Engineer: The target is a CheW-like domain-containing protein from Lactonifactor: MDYITVNTGTRIFYIEKKMTEAIVRDPEILTVPEGEENLLGLSVYHGRLVVYHQLGDKKSYSCGIIIKAGGEMLPGIPADTVGEEEADPSCLTMLMEGVWGKKSD

The starting minibinder is: MKKKFSKYIFKKRFASSSKVKTIYKLFLKELEKMGLEYPEKAKDVDDEINKEEKEALKKAIKEYYKLLKEEKRKKKKKQ

Structure prediction before any mutation:
Amino acid sequence: MDYITVNTGTRIFYIEKKMTEAIVRDPEILTVPEGEENLLGLSVYHGRLVVYHQLGDKKSYSCGIIIKAGGEMLPGIPADTVGEEEADPSCLTMLMEGVWGKKSD
Amino acid sequence: MKKKFSKYIFKKRFASSSKVKTIYKLFLKELEKMGLEYPEKAKDVDDEINKEEKEALKKAIKEYYKLLKEEKRKKKKKQ
Repeated sequence: MDYITVNTGTRIFYIEKKMTEAIVRDPEILTVPEGEENLLGLSVYHGRLVVYHQLGDKKSYSCGIIIKAGGEMLPGIPADTVGEEEADPSCLTMLMEGVWGKKSD
Repeated sequence: MKKKFSKYIFKKRFASSSKVKTIYKLFLKELEKMGLEYPEKAKDVDDEINKEEKEALKKAIKEYYKLLKEEKRKKKKKQ
């Protein structure tokens, strides 16, 4: 299965290409006053609200990965070190629909 | 001991908070003031509509900030 990889420096996350709504270069992410620590901010994509959460301690990003969802809001992943990898899902653990981690993590 | 990054920990991290839900309701209200359809119905988004949607989100966040300030004043007054 084909994945987009996000390396946070401490962990690697695997995002199914088929579950990727879009990859937005330099997204305009608006911070939320007194927001939760892992909440980077909010953005708009084609009329839908995107909720960006940080996966690690790194706050810098060059793009945003928007995940397909059936609800009113879309999950967003801020990313800087991004790659592509074909992997066997049997070697991974699903963290949410379309997003995987290594079983050793 | 190695800390596991399980499905339940990840789901908690990405769960919508009450703050985000409040901002979303304010965002929808701003869109309605602009005469725009609900976001999931608007498939043909052009540059003008995209600008208005961004402005609606900015206004929603500003309004949320005002609500936070009002809550702090009420809490401080009760002390």

Analyst: All structures and binding changes here are computed predictions, not measurements.

Engineer: What does p.Ser16Pro/p.Lys19Asp/p.Glu53Pro do to the binder?

Analyst: It scores far below the starting design, with no reliable binding pose. Lys19 originally hydrogen-bonds to the backbone of target Glu34, and Glu53 to that of target Gly47. Proline may also disrupt helix 3, but the mutations cannot be separated.

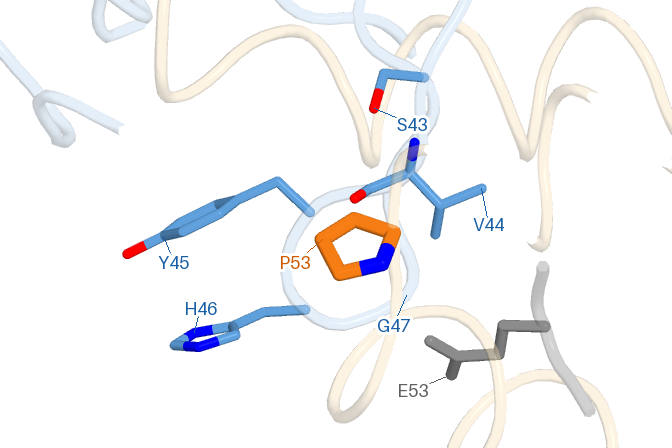
p.Glu53Pro overlaid on the parent pose near target Val44 and Gly47, with the old side chain gray, the new orange and target residues blue. Dashes in these pictures mark polar contacts in a single prediction; some don't hold up in repeat predictions, and the text doesn't count them.

Engineer: And p.Lys2Arg/p.Ser16Thr/p.Leu57Asn?

Analyst: Predicted binding diminishes sharply, and the placement becomes uncertain. Lys2 and Ser16 make little contact, whereas Leu57 in helix 3 covers target Leu30, Leu42, Val44 and Leu49. Polar asparagine on that hydrophobic patch is the likeliest cause.

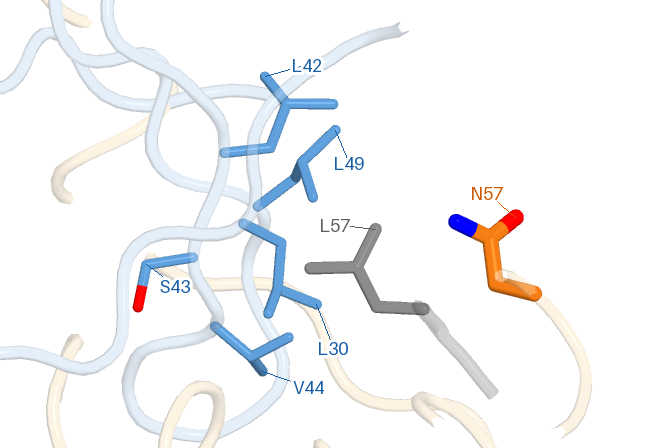
p.Leu57Asn overlaid on the parent pose near target Leu30, Leu42 and Leu49.

Engineer: What about p.Pro39Asp alone?

Analyst: It scores about level with the parent sequence, which stays. This loop position loses its packing against target Gly47 and Arg48, but binder Tyr38 now meets Gly47, perhaps compensating.

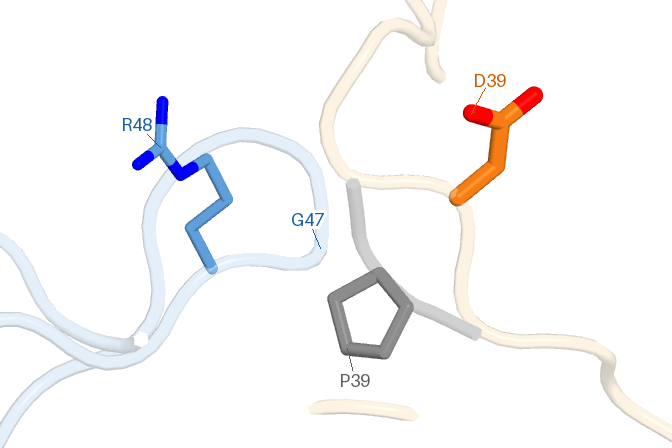
p.Pro39Asp with target Gly47 and Arg48.

Engineer: How does p.Phe5Met/p.Val45Thr/p.Lys72Gly fare?

Analyst: Predicted binding is essentially unchanged, so it is not kept. Met5 retains the hydrophobic contacts with target Phe13 and Leu95, though not those with Arg11 and Asp105. Val45's contact with target His46 and Lys72's salt bridge to target Glu34 vanish, suggesting both are dispensable.

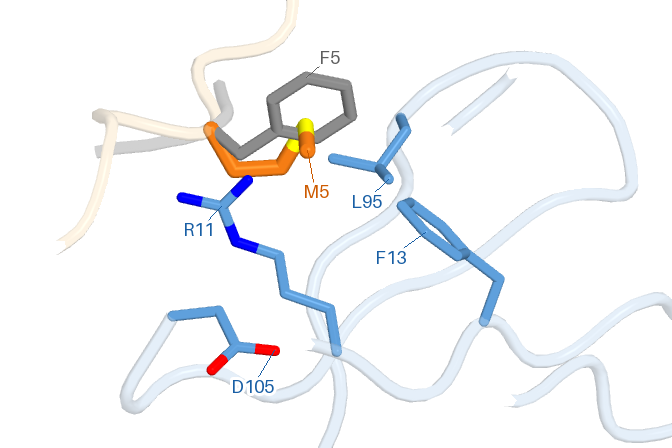
p.Phe5Met with target Arg11, Phe13, Leu95 and Asp105.

Engineer: Take p.Ile23Leu/p.Val45Ile/p.Ile61Asn.

Analyst: This candidate scores well below the parent sequence and has no dependable pose. Ile23 originally lies against target Val32 and Leu42, and Ile61 against target Leu30 and Pro33. Making position 61 polar is the most drastic change, though reshaping position 23 could also matter.

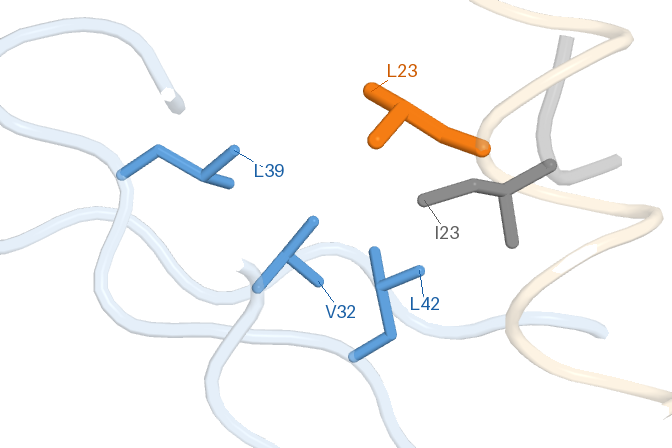
p.Ile23Leu with target Val32, Leu39 and Leu42.

Engineer: Does p.Arg13Met change anything?

Analyst: It scores much like the parent sequence and is set aside. Arg13 in helix 1 hydrogen-bonds with target Asn38, His53 and Gln54, while methionine only grazes His53 and Leu55. Those bonds apparently add little overall.

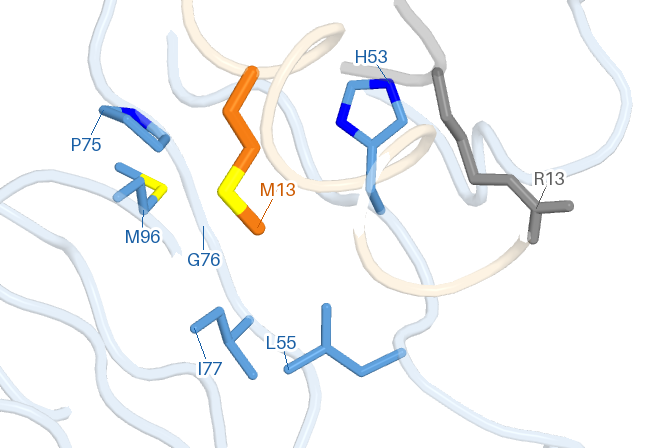
p.Arg13Met near target His53 and Leu55, with the old binder overlaid on the new pose.

Engineer: And p.Lys7Arg?

Analyst: Predicted binding holds steady, and Lys7 stays. Both long, positive side chains rest on target Leu95. Binder Tyr64 gains contact with target Pro33, without evident benefit.

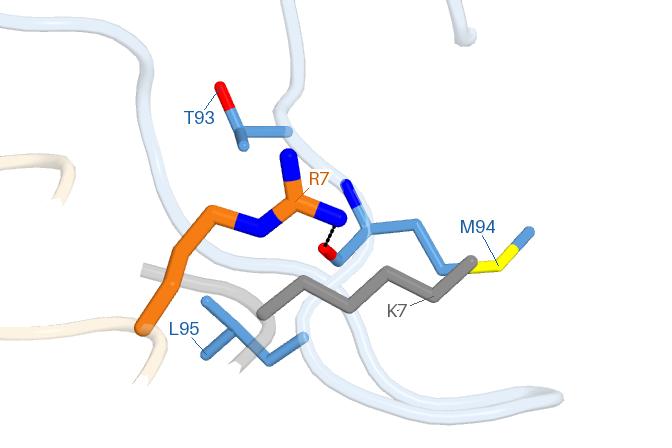
p.Lys7Arg with target Thr93, Met94 and Leu95.

Engineer: What happens with p.Ile23Gly?

Analyst: It is predicted to diminish binding greatly, leaving no credible pose. Glycine removes the side chain that meets target Val32 and Leu42, and its flexibility may loosen helix 2.

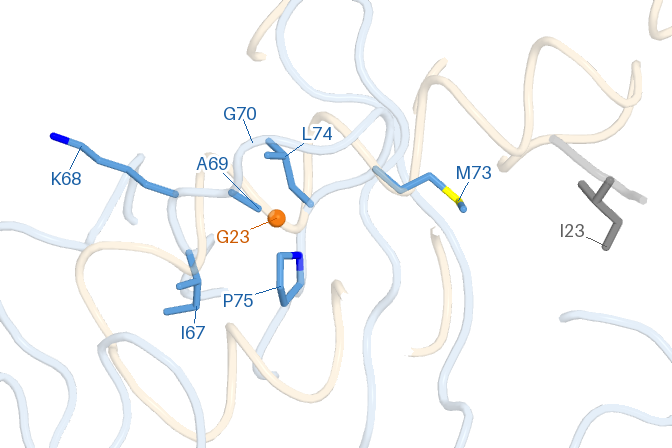
p.Ile23Gly overlaid on the parent pose, with target Ile67, Met73 and Pro75 drawn.

Engineer: How about p.Tyr24Asp/p.Phe27Met/p.Leu57Lys?

Analyst: The candidate scores far below the parent sequence and cannot be placed reliably. Tyr24 originally contacts target Leu49, Glu72 and Met73, and Phe27 meets target Val44. Charges at 24 and 57 probably suit this largely hydrophobic surface poorly.

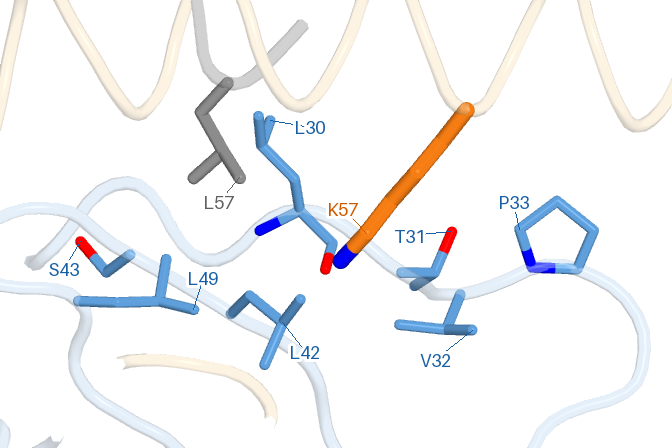
p.Leu57Lys overlaid on the parent pose near target Leu30, Leu42 and Leu49.

Engineer: And p.Lys3Tyr/p.Phe5Tyr/p.Phe27Arg?

Analyst: Modelled binding diminishes steeply, with no trustworthy pose. Arginine replacing the ring against target Val44 is a plausible cause, but the tyrosines also alter the loop that meets target Arg11, Phe13 and Leu95.

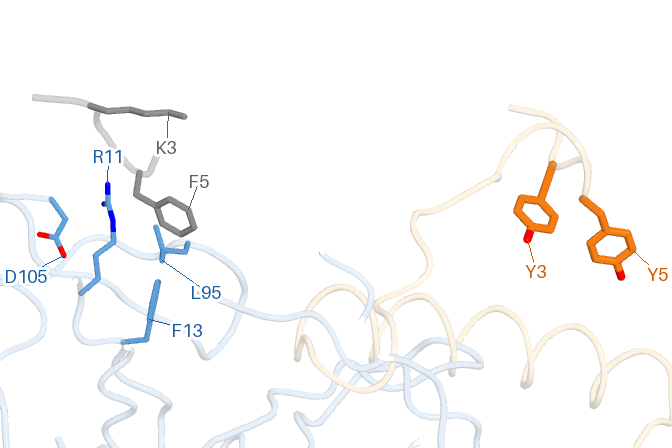
p.Lys3Tyr/p.Phe5Tyr overlaid on the parent pose near target Arg11, Phe13 and Leu95.

Engineer: What does p.Phe27Trp do?

Analyst: It is predicted to boost binding and becomes the parent sequence. From helix 2, tryptophan keeps the contact with target Val44 and also reaches Arg48 and Leu49. The larger ring presumably covers more of this patch, outweighing binder Leu68's lost contact with target Pro33.

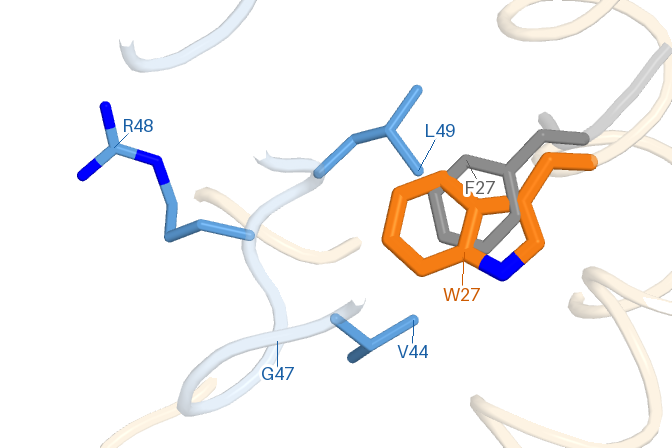
p.Phe27Trp with target Val44, Arg48 and Leu49.

Engineer: With Trp27 in place, what about p.Pro39Ala?

Analyst: It scores far below the new parent sequence, and the pose is unresolved. Pro39 touches target Gly47, but that hardly explains the result, since aspartate was tolerated here before Trp27 arrived.

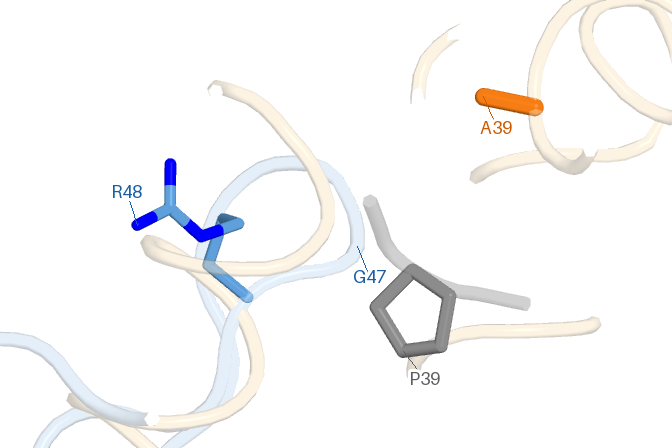
p.Pro39Ala overlaid on the parent pose near target Gly47 and Arg48.

Engineer: Consider p.Phe10Tyr/p.Leu57Glu/p.Ile61Leu.

Analyst: These mutations are predicted to diminish binding severely, yielding no convincing pose. Phe10 in helix 1 sits among target Phe13, Leu55, Leu95, Met96 and Val99. A hydroxyl there could be costly, as could a charge on Leu57's hydrophobic patch.

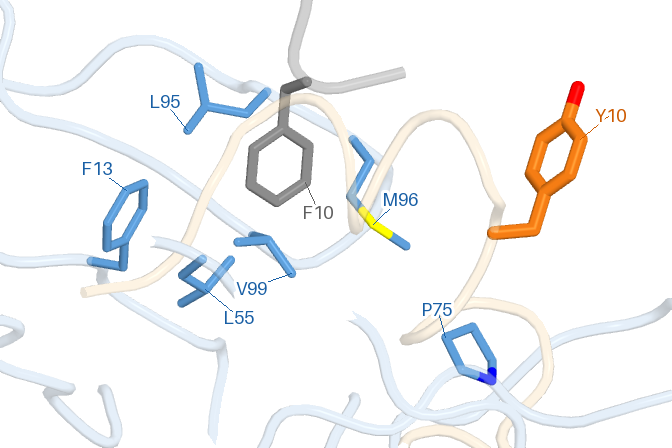
p.Phe10Tyr overlaid on the parent pose near target Phe13, Leu55 and Leu95.

Engineer: And p.Phe10Val/p.Ser17His/p.Pro39Ser?

Analyst: This scores far below the parent sequence, without a settled pose. Valine may be too short for Phe10's site, and Ser17 only skims target Glu36. However, replacing Pro39 was enough by itself in this background, so the cause remains open.

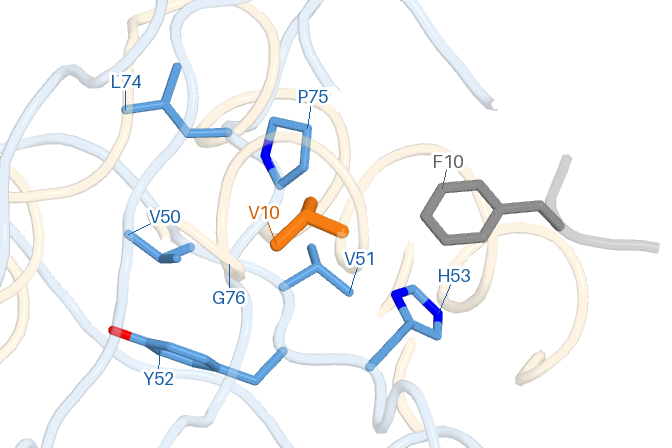
p.Phe10Val overlaid on the parent pose, with target Val51, His53 and Pro75 drawn.

Engineer: What about p.Ala42Gly?

Analyst: Predicted binding barely moves, and Ala42 stays. This loop residue only brushes target His46, so losing that touch seems to cost little.

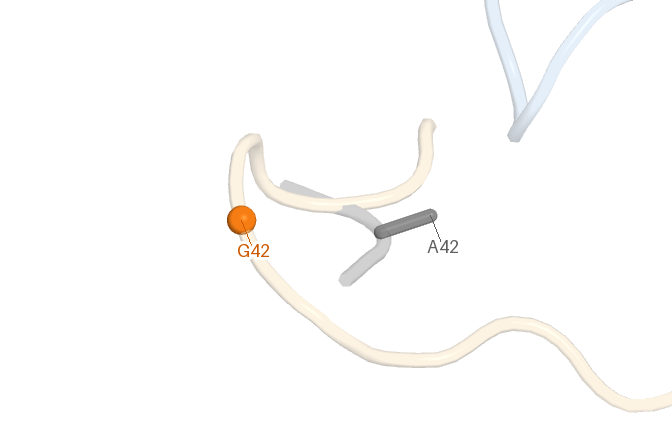
p.Ala42Gly, with the old binder overlaid on the new pose and no target residue close enough to draw.

Engineer: How does p.Phe10Leu/p.Ser16Thr/p.Tyr65Gly compare?

Analyst: It scores on a par with the parent sequence and is not adopted. Leu10 keeps target Leu95, Met96 and Val99 but loses Phe13 and Leu55, while Thr16 settles against target Met73. Position 65 releases target Pro33, which binder Leu68 picks up. Gains may offset losses.

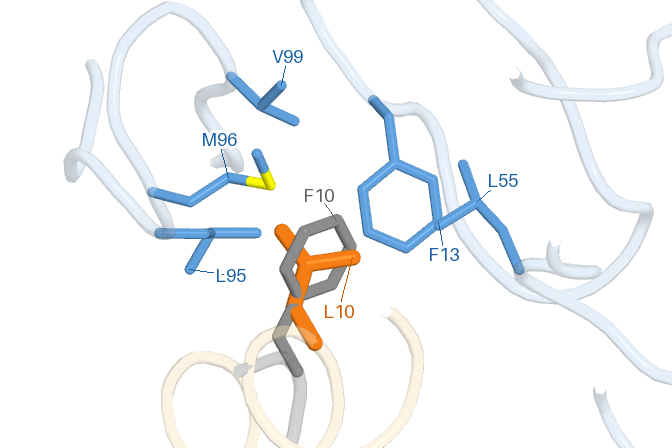
p.Phe10Leu with target Phe13, Leu55, Leu95, Met96 and Val99.

Engineer: And p.Tyr38Pro/p.Val45Ile/p.Glu53Phe?

Analyst: Together they are predicted to boost binding greatly, making this the parent sequence. Phe53 lies against target Gly47, replacing glutamate's hydrogen bond there and its contact with target Val44. Ile45 still meets target His46, and Pro38 grazes Gly47. Binder Pro39, Ala42 and Asn50 gain contacts with target Arg48, Tyr45 and the His46 backbone, respectively. The binder seems to fit this target turn more closely, but no single mutation can be credited.

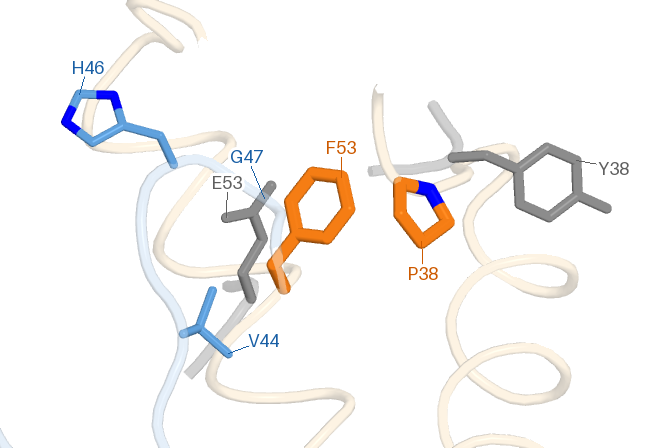
p.Tyr38Pro/p.Glu53Phe with target Val44, His46 and Gly47.

Engineer: From there, what does p.Glu52Leu do?

Analyst: It scores about even with the parent sequence, so Glu52 stays. Neither side chain at this helix 3 position steadily touches the target, and small contact shifts elsewhere have no apparent net effect.

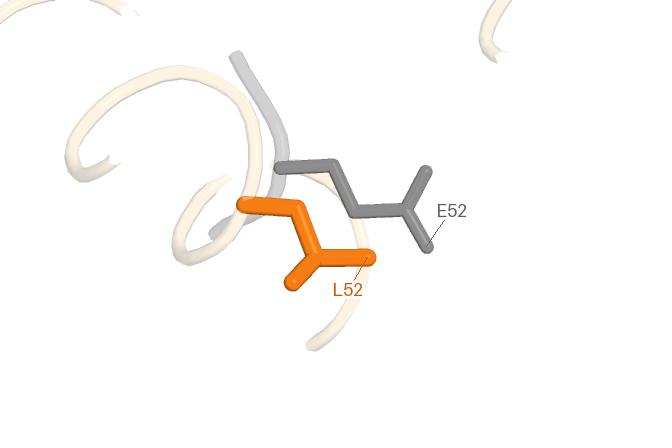
p.Glu52Leu, with no target residue close enough to draw.

Engineer: And p.Asn50Leu?

Analyst: It is predicted to diminish binding and is dropped. Asn50 in helix 3 hydrogen-bonds to the backbone of target His46 and Gly47. Leucine's side chain cannot do that and only skims them, which probably explains the loss.

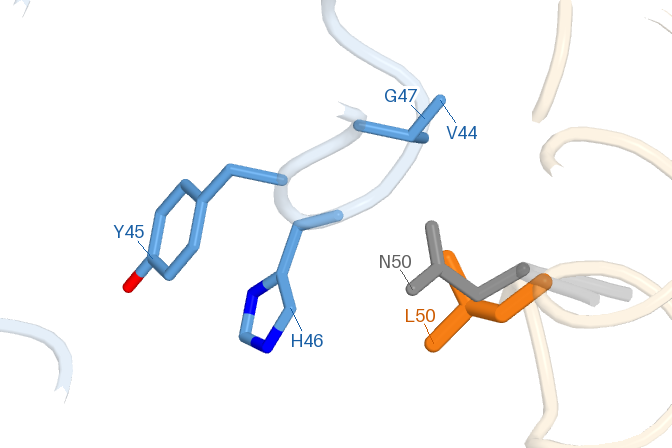
p.Asn50Leu with target Tyr45, His46 and Gly47.

Engineer: Which design comes out best overall?

Analyst: The one carrying p.Phe27Trp/p.Tyr38Pro/p.Val45Ile/p.Glu53Phe, which scores far above the start and has a confidently predicted interface: MKKKFSKYIFKKRFASSSKVKTIYKLWLKELEKMGLEPPEKAKDIDDEINKEFKEALKKAIKEYYKLLKEEKRKKKKKQ

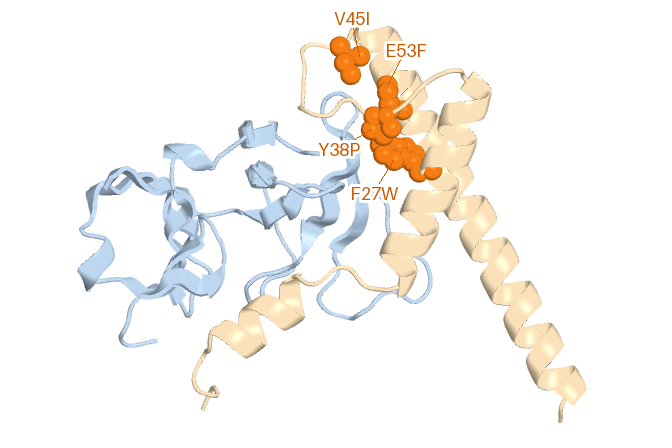
The final complex, with the target pale blue, the binder pale orange and side chains differing from the start as orange spheres.

Engineer: What does this target want from a binder?

Analyst: The predictions favor broad hydrophobic coverage. Binder Val20, Ile23, Tyr24, Leu57 and Ile61 cover the surface around target Leu30, Val32, Leu42 and Leu49, with tryptophan preferred over phenylalanine at 27. Positions 5 and 10 suit sizeable nonpolar side chains against the patch around target Leu95. At the target's His46–Gly47 turn, the predictions favor Pro38, Ile45 and Phe53 as a set, with Asn50 hydrogen-bonding to the backbone. The polar contacts of binder Arg13 and Lys72 appear optional.

Avoid glycine at 23, leucine at 50 and, alongside Trp27, alanine at 39. Polar or charged residues at 24, 27, 57 and 61, and proline within helix 3, also look unfavorable, though that evidence comes only from combined mutations.